User: The target is a DUF192 domain-containing protein from an Acidobacteriota bacterium.

Target sequence: MLRVGFALALLVACSGPSPAEQAAGSSGAVVFPDDTRVRVEIADTAATRERGLMFRESMAENEGMIFVFDASGFYPFWMKDTLIPLDMLWVDAGGRVVSIANSVPPCRADPCPTYSPEADALYVVEVVSGFAKTHGVEVGDALTLVGLP

Starting minibinder: MLDVKFSAEEIETFRELIEAVDNGQEVKFDPKRRELIIKLAKEAFKDSAHQGPIDFEKMSNEQLKAFFKVNSEFLKKMMKRYIEKFEKEQKQ

Co-folded model of the target and the binder:
């Protein structure tokens, strides 16, 4: 008769989330039409959206950020203090891409230009520069948004 | 969301500003235009990403002109949305 005397949840001492992951809160995923899965940090407060990906020096091809707004709207994006180039995908409440900004360059000095959609969006997905081209992402594509609050 | 209301005179000024931008003309800032652009910018950028709050009222006219020039395509889209809203409300 074997007793399981060890409720040993070996939480392998995975280093805790990085400071940036802690600041962004929970994480989710975005699945693209080619079945590519991107792990995303969630920016769903004014503070996390203002911070965004500022000061990040690198990001993996399978990582990104999803900005979640309180209502569908016409949301401009800046690149102030954003050190890496990005692709920006504006996404409506139904999960469809409504606008794309490809290969948006860093900006270190005011005034920085804004990038805006052509239609109202509820979400914006930021991924590495060139991602949309590499994966054939186009306006009208349906994204699967996983793990959003 | 287009919650802020603009007067008929302010809407007409938006039409003039859009035309000036489309024609590559320099936008001149008198005090009325300055007030209007600040009112528009405060609403248009209140929910921006990768940017903390901007105090437009502390900008000099030169700073505000540079800001408008760099952001003119976005601000045109916003002015057009307010013009469309105004015209729709006048047709009720």
């Amino acid at each position: 008769m074997l007793r399981v005397g060890f409720a040993l949840a070996l939480l392998v001492a995975c280093s805790g989330p990085s400071p940036a992951e802690q600041a962004a809160g929970s994480s989710g995923a975005v699945v693209f039409p080619d079945d590519t899965r991107v792990r995303v940090e969630i920016a769903d407060t004014a503070a996390t959206r203002e911070r965004g990906l500022m000061f990040r020096e690198s990001m993996a091809e399978n990582e990104g950020m999803i900005f979640v707004f309180d209502a569908s709207g016409f949301y401009p994006f800046w690149m102030k203090d954003t050190l890496i180039p990005l692709d920006m995908l504006w996404v409506d409440a139904g999960g469809r891409v409504v606008s794309i900004a490809n290969s948006v360059p860093p900006c270190r000095a005011d005034p920085c230009p804004t990038y805006s959609p052509e239609a109202d969006a509820l979400y914006v997905v930021e991924v590495v520069s060139g991602f949309a081209k590499t994966h054939g992402v186009e306006v009208g594509d349906a994204l699967t948004l996983v793990g959003l609050p | 969301m287009l919650d802020v209301k603009f007067s008929a005179e302010e809407i007409e000024t938006f039409r003039e500003l859009i035309e000036a931008v489309d024609n590559g003309q320099e936008v001149k800032f008198d005090p009325k235009r300055r007030e209007l652009i600040i009112k528009l910018a405060k609403e248009a950028f209140k929910d921006s990403a990768h940017q903390g709050p901007i105090d437009f009222e502390k900008m000099s006219n030169e700073q505000l002109k540079a800001f408008f020039k760099v952001n003119s395509e976005f601000l045109k889209k916003m002015m057009k949305r307010y013009i469309e809203k105004f015209e729709k409300e006048q047709k009720q």

Model: Every structure and verdict here is a model's prediction about the interface, and none is a laboratory measurement.

User: How does the first candidate, with S48M, A49E and F67W in the binder, fare?

Model: It is disfavored by the calculation, so the start remains the working design. Originally, loop residue Ser48 only grazes the target, Ala49 fits against the target's Phe67 and Phe77, and the binder's Phe67 rests on target Trp78. The candidate has no reliable pose. A charged glutamate may suit that aromatic patch poorly, but its effect isn't isolated.

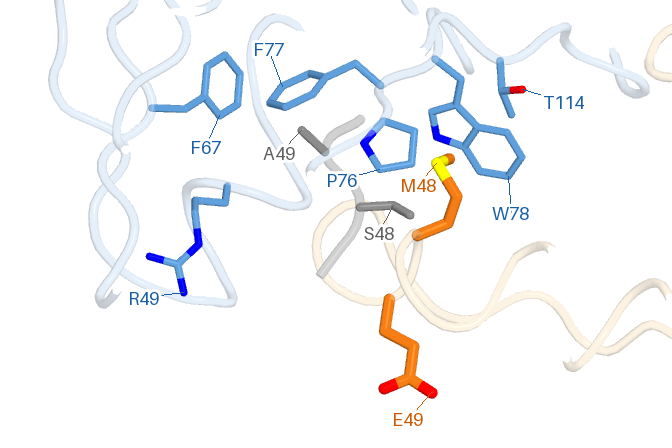
S48M and A49E near target Phe67, Pro76, Phe77 and Trp78, with old side chains gray, new ones orange and target residues blue. Throughout, dashed lines are the polar contacts of just the one model drawn; a bond that most other predictions lack is treated as absent in the text.

User: What about S48M with Q63E?

Model: The calculation disfavors this pair. Met48 lies against target Pro76, Phe77 and Trp78, while position 63, in helix 3, makes no lasting contact either way. However, the binder's Ala49 loses its backbone-to-backbone hydrogen bond with target Trp78, and its Phe45 leaves target Pro76, which may offset the added packing.

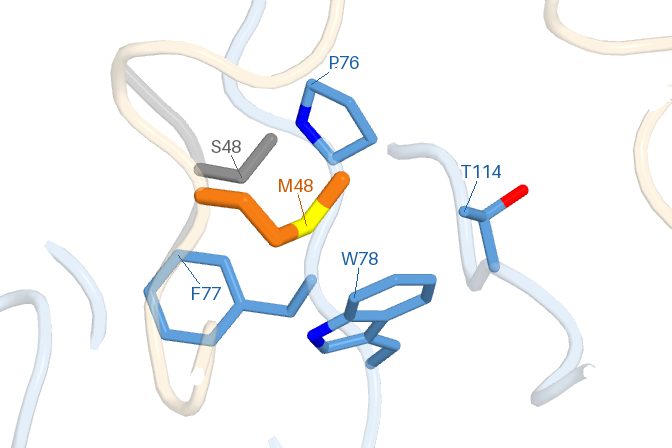
S48M beside target Pro76, Phe77 and Trp78.

User: What does H50Q do?

Model: It is strongly disfavored. In the binder's loop, His50 nestles among target Gly52, Phe67, Trp78 and Met79, hydrogen bonding to Thr82, Glu126 and the backbones of Leu53 and Trp78. Glutamine yields no dependable pose. It can also hydrogen bond, so the flat ring's shape probably matters.

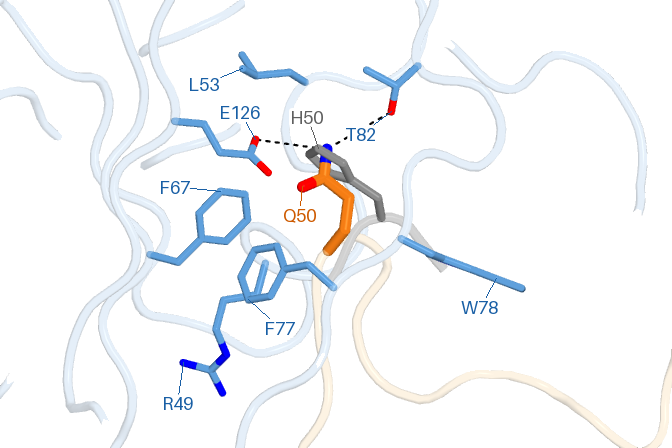
H50Q among target Leu53, Phe67, Trp78, Thr82 and Glu126.

User: And S48E, H50R and K77H together?

Model: The calculation disfavors them heavily and cannot place the binder with confidence. Besides altering the loop, they remove Lys77 in helix 3, which hydrogen bonds to target Ser116 and forms a salt bridge with Glu118. Arginine may be too long for the histidine's site, though any of the replacements could contribute.

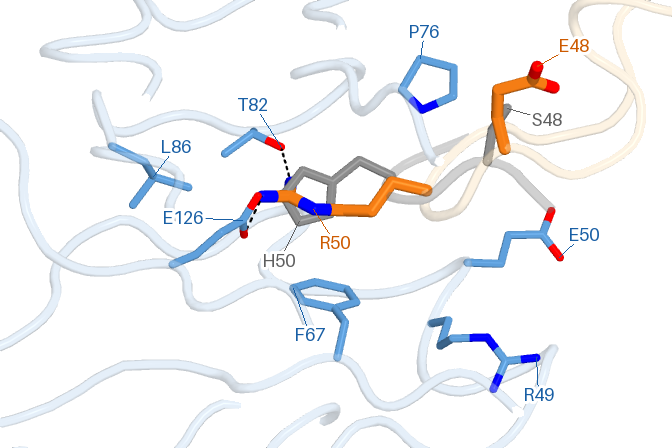
H50R and S48E near target Glu50, Phe67, Pro76, Thr82 and Glu126.

User: What happens with S48M alone?

Model: It is disfavored by a wide margin. Serine makes only glancing contact with target Glu50, Pro76 and Trp78, yet replacing it leaves no trustworthy pose. The contacts don't explain why this fares worse than the pairing with Q63E.

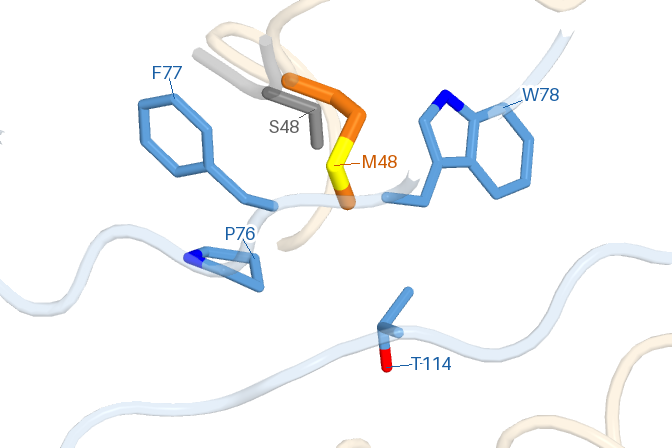
S48M near target Pro76, Phe77, Trp78 and Thr114.

User: Suppose S48M comes with G52S?

Model: That is disfavored, again without a settled pose. The binder's Gly52 only brushes target Glu50. Serine could restrict the loop's flexibility, but S48M alone already unsettles the prediction, so G52S can't be singled out.

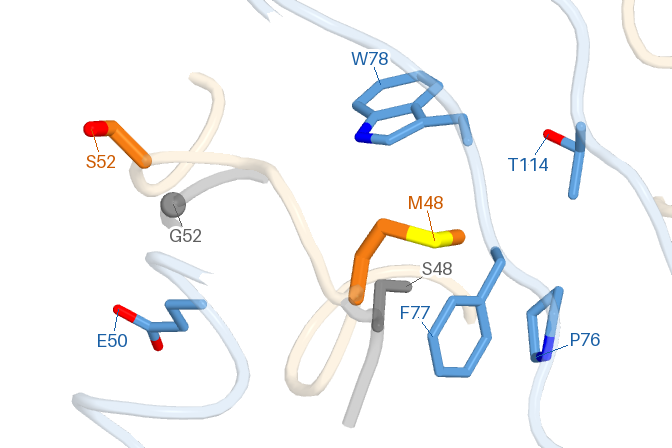
S48M and G52S near target Glu50, Pro76 and Trp78.

User: How about D47M, N71I and F74L?

Model: The calculation strongly disfavors them, and the pose becomes uncertain. Beforehand, the binder's Asp47 touches target Tyr75, its Asn71 hydrogen bonds to target Thr114, and its Phe74 meets the target's Phe74, Pro76 and Ser116. Isoleucine's side chain cannot make those hydrogen bonds and leucine offers no aromatic face, so either could weaken helix 3's predicted hold.

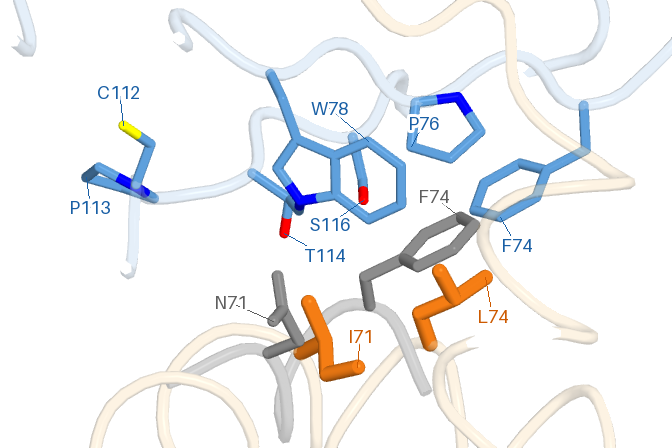
F74L and N71I facing target Phe74, Pro76, Thr114 and Ser116.

User: What comes of M1Q, F45Y and A66E?

Model: This candidate is favored by the calculation and becomes the working design. Positions 1 and 66 had no consistent contacts. Now Gln1 touches target Gly73 and Phe74, hydrogen bonding to the latter's backbone, and Glu66 in helix 3 leans on target Pro111. In helix 2, Tyr45 gives up packing against target Pro76 and Trp78 but hydrogen bonds to Thr114, presumably through its hydroxyl. The binder's Asn71 also reaches the backbone of target Cys112. No single replacement can claim the gain.

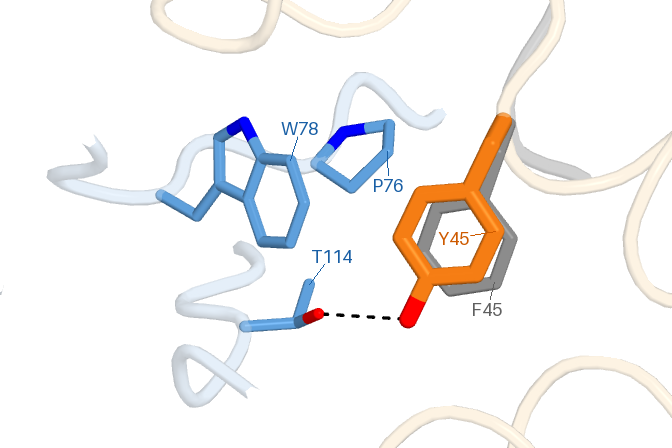
F45Y beside target Pro76, Trp78 and Thr114.

User: And S48M on this background?

Model: Here the calculation favors it, and it joins the working design. Serine touched only target Pro76, whereas methionine spreads across Pro76, Phe77 and Trp78, a surface suited to a flexible, nonpolar chain. That seems to outweigh losses such as binder Ala49's backbone-to-backbone bond with target Trp78. The same replacement was disfavored in the starting design, so its value apparently depends on the replacements just adopted.

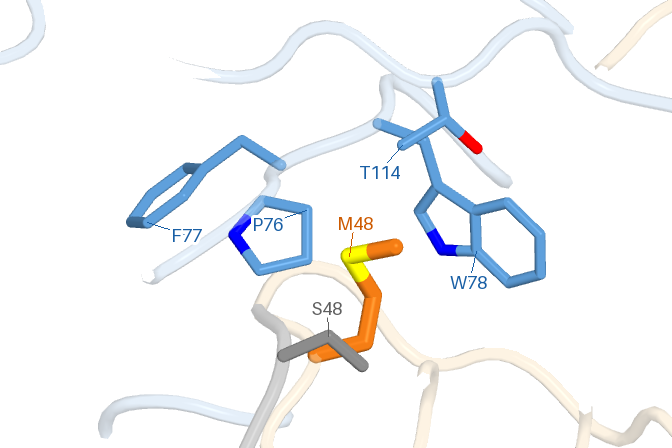
S48M against target Pro76, Phe77 and Trp78.

User: Where do Q1N and M48G lead?

Model: To a disfavored candidate. The shorter Asn1 loses the hydrogen bond to the backbone of target Phe74, and Gly48 retains only a faint contact with target Pro76. The binder's His50 also loses its backbone bonds to target Arg49 and Glu50. Both replacements plausibly sacrifice useful reach.

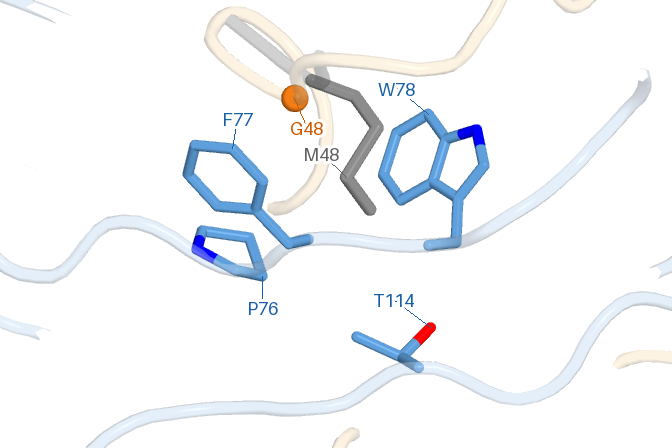
M48G near target Pro76, Phe77 and Trp78.

User: What about Q1G, Y45L and E66I?

Model: They are strongly disfavored. Gly1 no longer engages the target. Tyrosine at 45, which in the working design touches target Trp78 and hydrogen bonds to Thr114, gives way to a leucine that scarcely reaches Thr114. Ile66 still meets target Pro111, so positions 1 and 45 are the likelier causes.

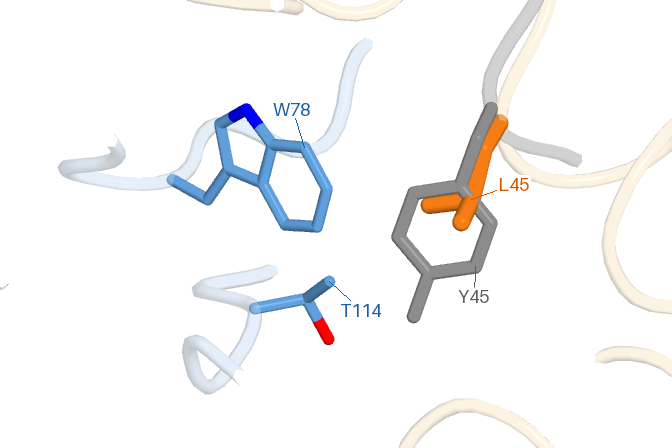
Y45L near target Trp78 and Thr114.

User: How do Q1M, F67Y and R81E compare?

Model: The calculation disfavors them sharply. Met1 still touches target Phe74 but loses the hydrogen bond, and Glu81 in helix 3 drops arginine's contact with that same residue. The binder's Tyr67 keeps phenylalanine's contacts with target Trp78 and Pro111. Elsewhere, binder Tyr45 and His50 lose hydrogen bonds to target Thr114 and Thr82, respectively, so the cost may be widely spread.

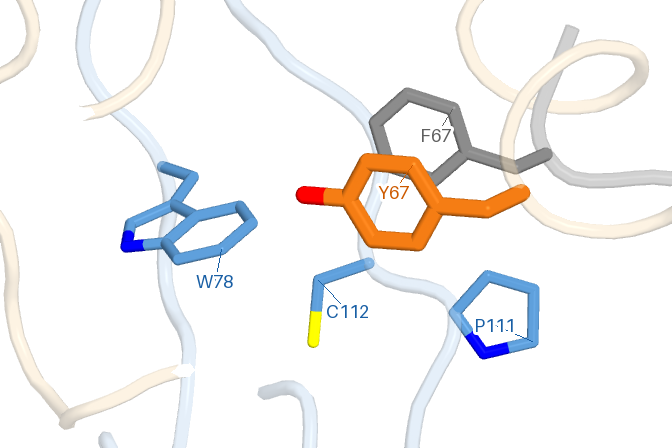
F67Y beside target Trp78, Pro111 and Cys112.

User: And K77M by itself?

Model: It is heavily disfavored. Methionine preserves lysine's packing against target Phe74 but loses the hydrogen bond to Ser116 and the salt bridge with Glu118. This suggests that lysine's charged tip matters beside those polar residues.

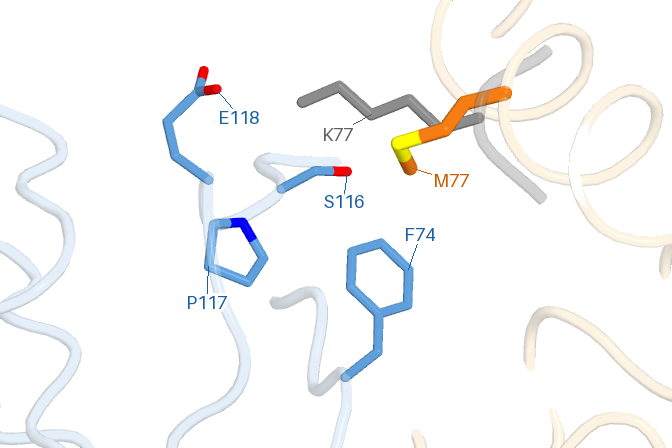
K77M near target Phe74, Ser116 and Glu118.

User: What do R33Q and D47G bring?

Model: A candidate that the calculation favors, so both enter the working design. Position 33, in helix 2, has no stable target contact before or after, and position 47 merely trades a light touch on target Phe69 for one on Glu50. The binder's Met48 gains target Thr114, while its Lys77 loses the bond to target Ser116, which is evidently dispensable here. Glycine may let the loop settle better, but the contacts leave the gain largely unexplained.

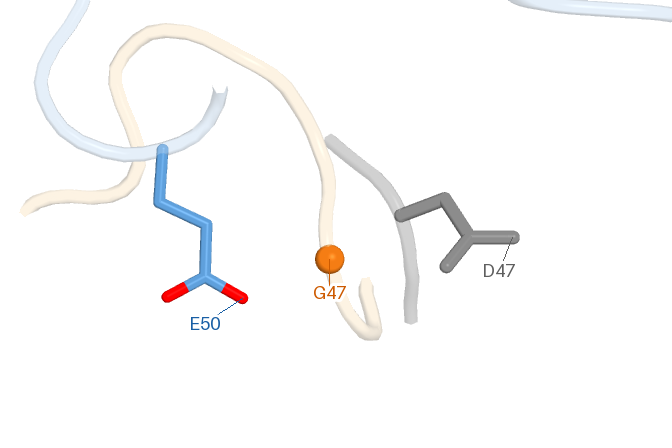
D47G near target Glu50.

User: How about Q1F, F67Y and N71K?

Model: These are strongly disfavored, with no convincing pose. Phenylalanine lacks the amide with which Gln1 presumably bonds to the backbone of target Phe74, and tyrosine adds a hydroxyl near target Pro111. The long, charged Lys71 replaces an asparagine that hydrogen bonds to target Cys112 and Thr114. Their separate effects are unknown.

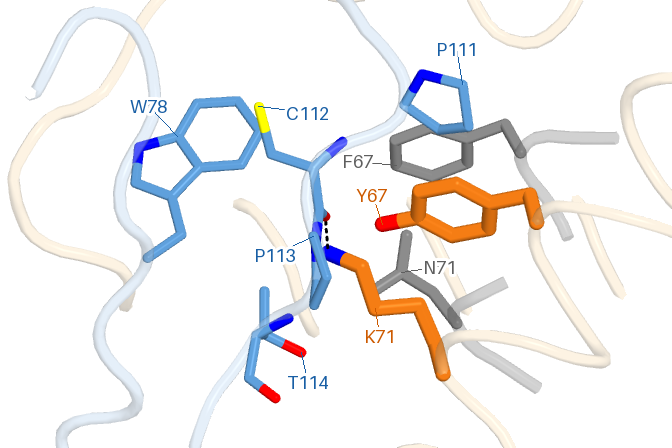
N71K and F67Y near target Pro111, Cys112 and Thr114.

User: What does H50Q do in the current working design?

Model: The calculation again disfavors it strongly, though this time there is a pose. Glutamine keeps the hydrogen bonds to target Glu126 and the Leu53 and Trp78 backbones, and gains contacts with target Arg49 and Phe67. It loses the bond to Thr82 and the packing against Met54 and Trp78. Histidine's ring apparently fills the site and positions its polar atoms in a way the amide cannot.

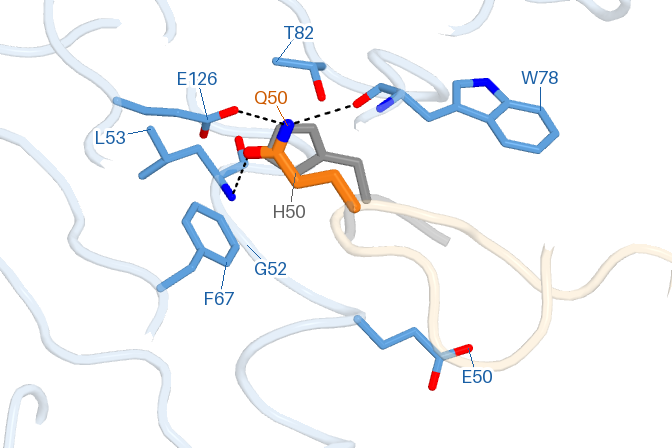
H50Q among target Leu53, Phe67, Trp78, Thr82 and Glu126.

User: And H50Q with L2G and M78V?

Model: That too is disfavored by a large margin. Gln50 again misses target Thr82 and Met54, position 2 stays out of contact, and the shorter Val78 in helix 3 hardly reaches target Phe74, which methionine packed against. The binder's Lys77 regains its bonds to target Ser116 and Glu118, without rescuing the candidate. H50Q alone could account for the result.

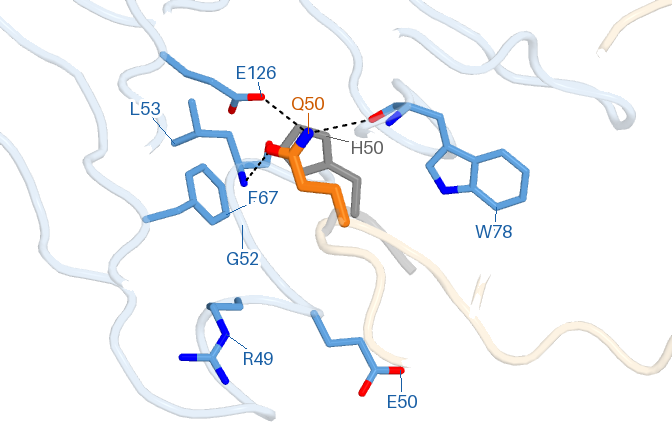
H50Q near target Arg49, Leu53, Phe67, Trp78 and Glu126.

User: What about D30T?

Model: It is disfavored by the calculation. Neither aspartate nor threonine at this loop position makes regular contact with the target, so the contacts offer no explanation. An effect on the binder's own fold is possible.

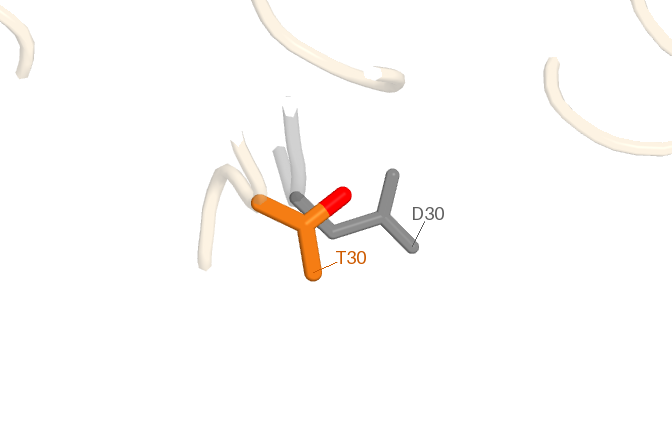
D30T, with no target residue close enough to be drawn.

User: Which design comes out best overall?

Model: The working design carrying M1Q, R33Q, F45Y, D47G, S48M and A66E. The calculation strongly favors it over the start, and its predicted interface is confident.

Final sequence: QLDVKFSAEEIETFRELIEAVDNGQEVKFDPKQRELIIKLAKEAYKGMAHQGPIDFEKMSNEQLKEFFKVNSEFLKKMMKRYIEKFEKEQKQ

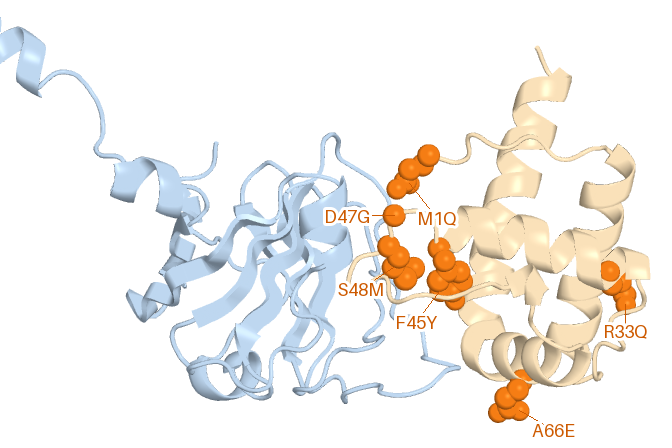
The whole final complex, with the target pale blue, the binder pale orange and side chains that differ from the start as orange spheres.

User: What does this target want from a binder?

Model: The predictions favor a loop anchored by His50, whose ring packs against target Met54 and Trp78 while hydrogen bonding to Thr82, Glu126 and nearby backbone. Beside it, the small Ala49 fits against target Phe67 and Phe77. Met48 covers target Pro76, Phe77 and Trp78, but it is favored only once Gln1, Tyr45 and Glu66 are present.

Along helix 3, the best design places Glu66, Phe67 and Val70 against target Pro111, and gathers the ring of its own Phe74 and the long chains of Lys77, Met78 and Arg81 around the target's Phe74. Polar side chains with the right reach complete the modelled interface: Tyr45 and Asn71 bond to target Thr114, and Gln1 to the backbone of target Phe74.

The clearest things to avoid are glutamine at 50 and methionine at 77, each strongly disfavored on its own. Shortening the side chains at 1, 45, 48 or 78, or replacing Asn71, also looks unwise, although those changes were assessed only in combination. Even a position away from the target, such as the binder's Asp30, can affect the prediction.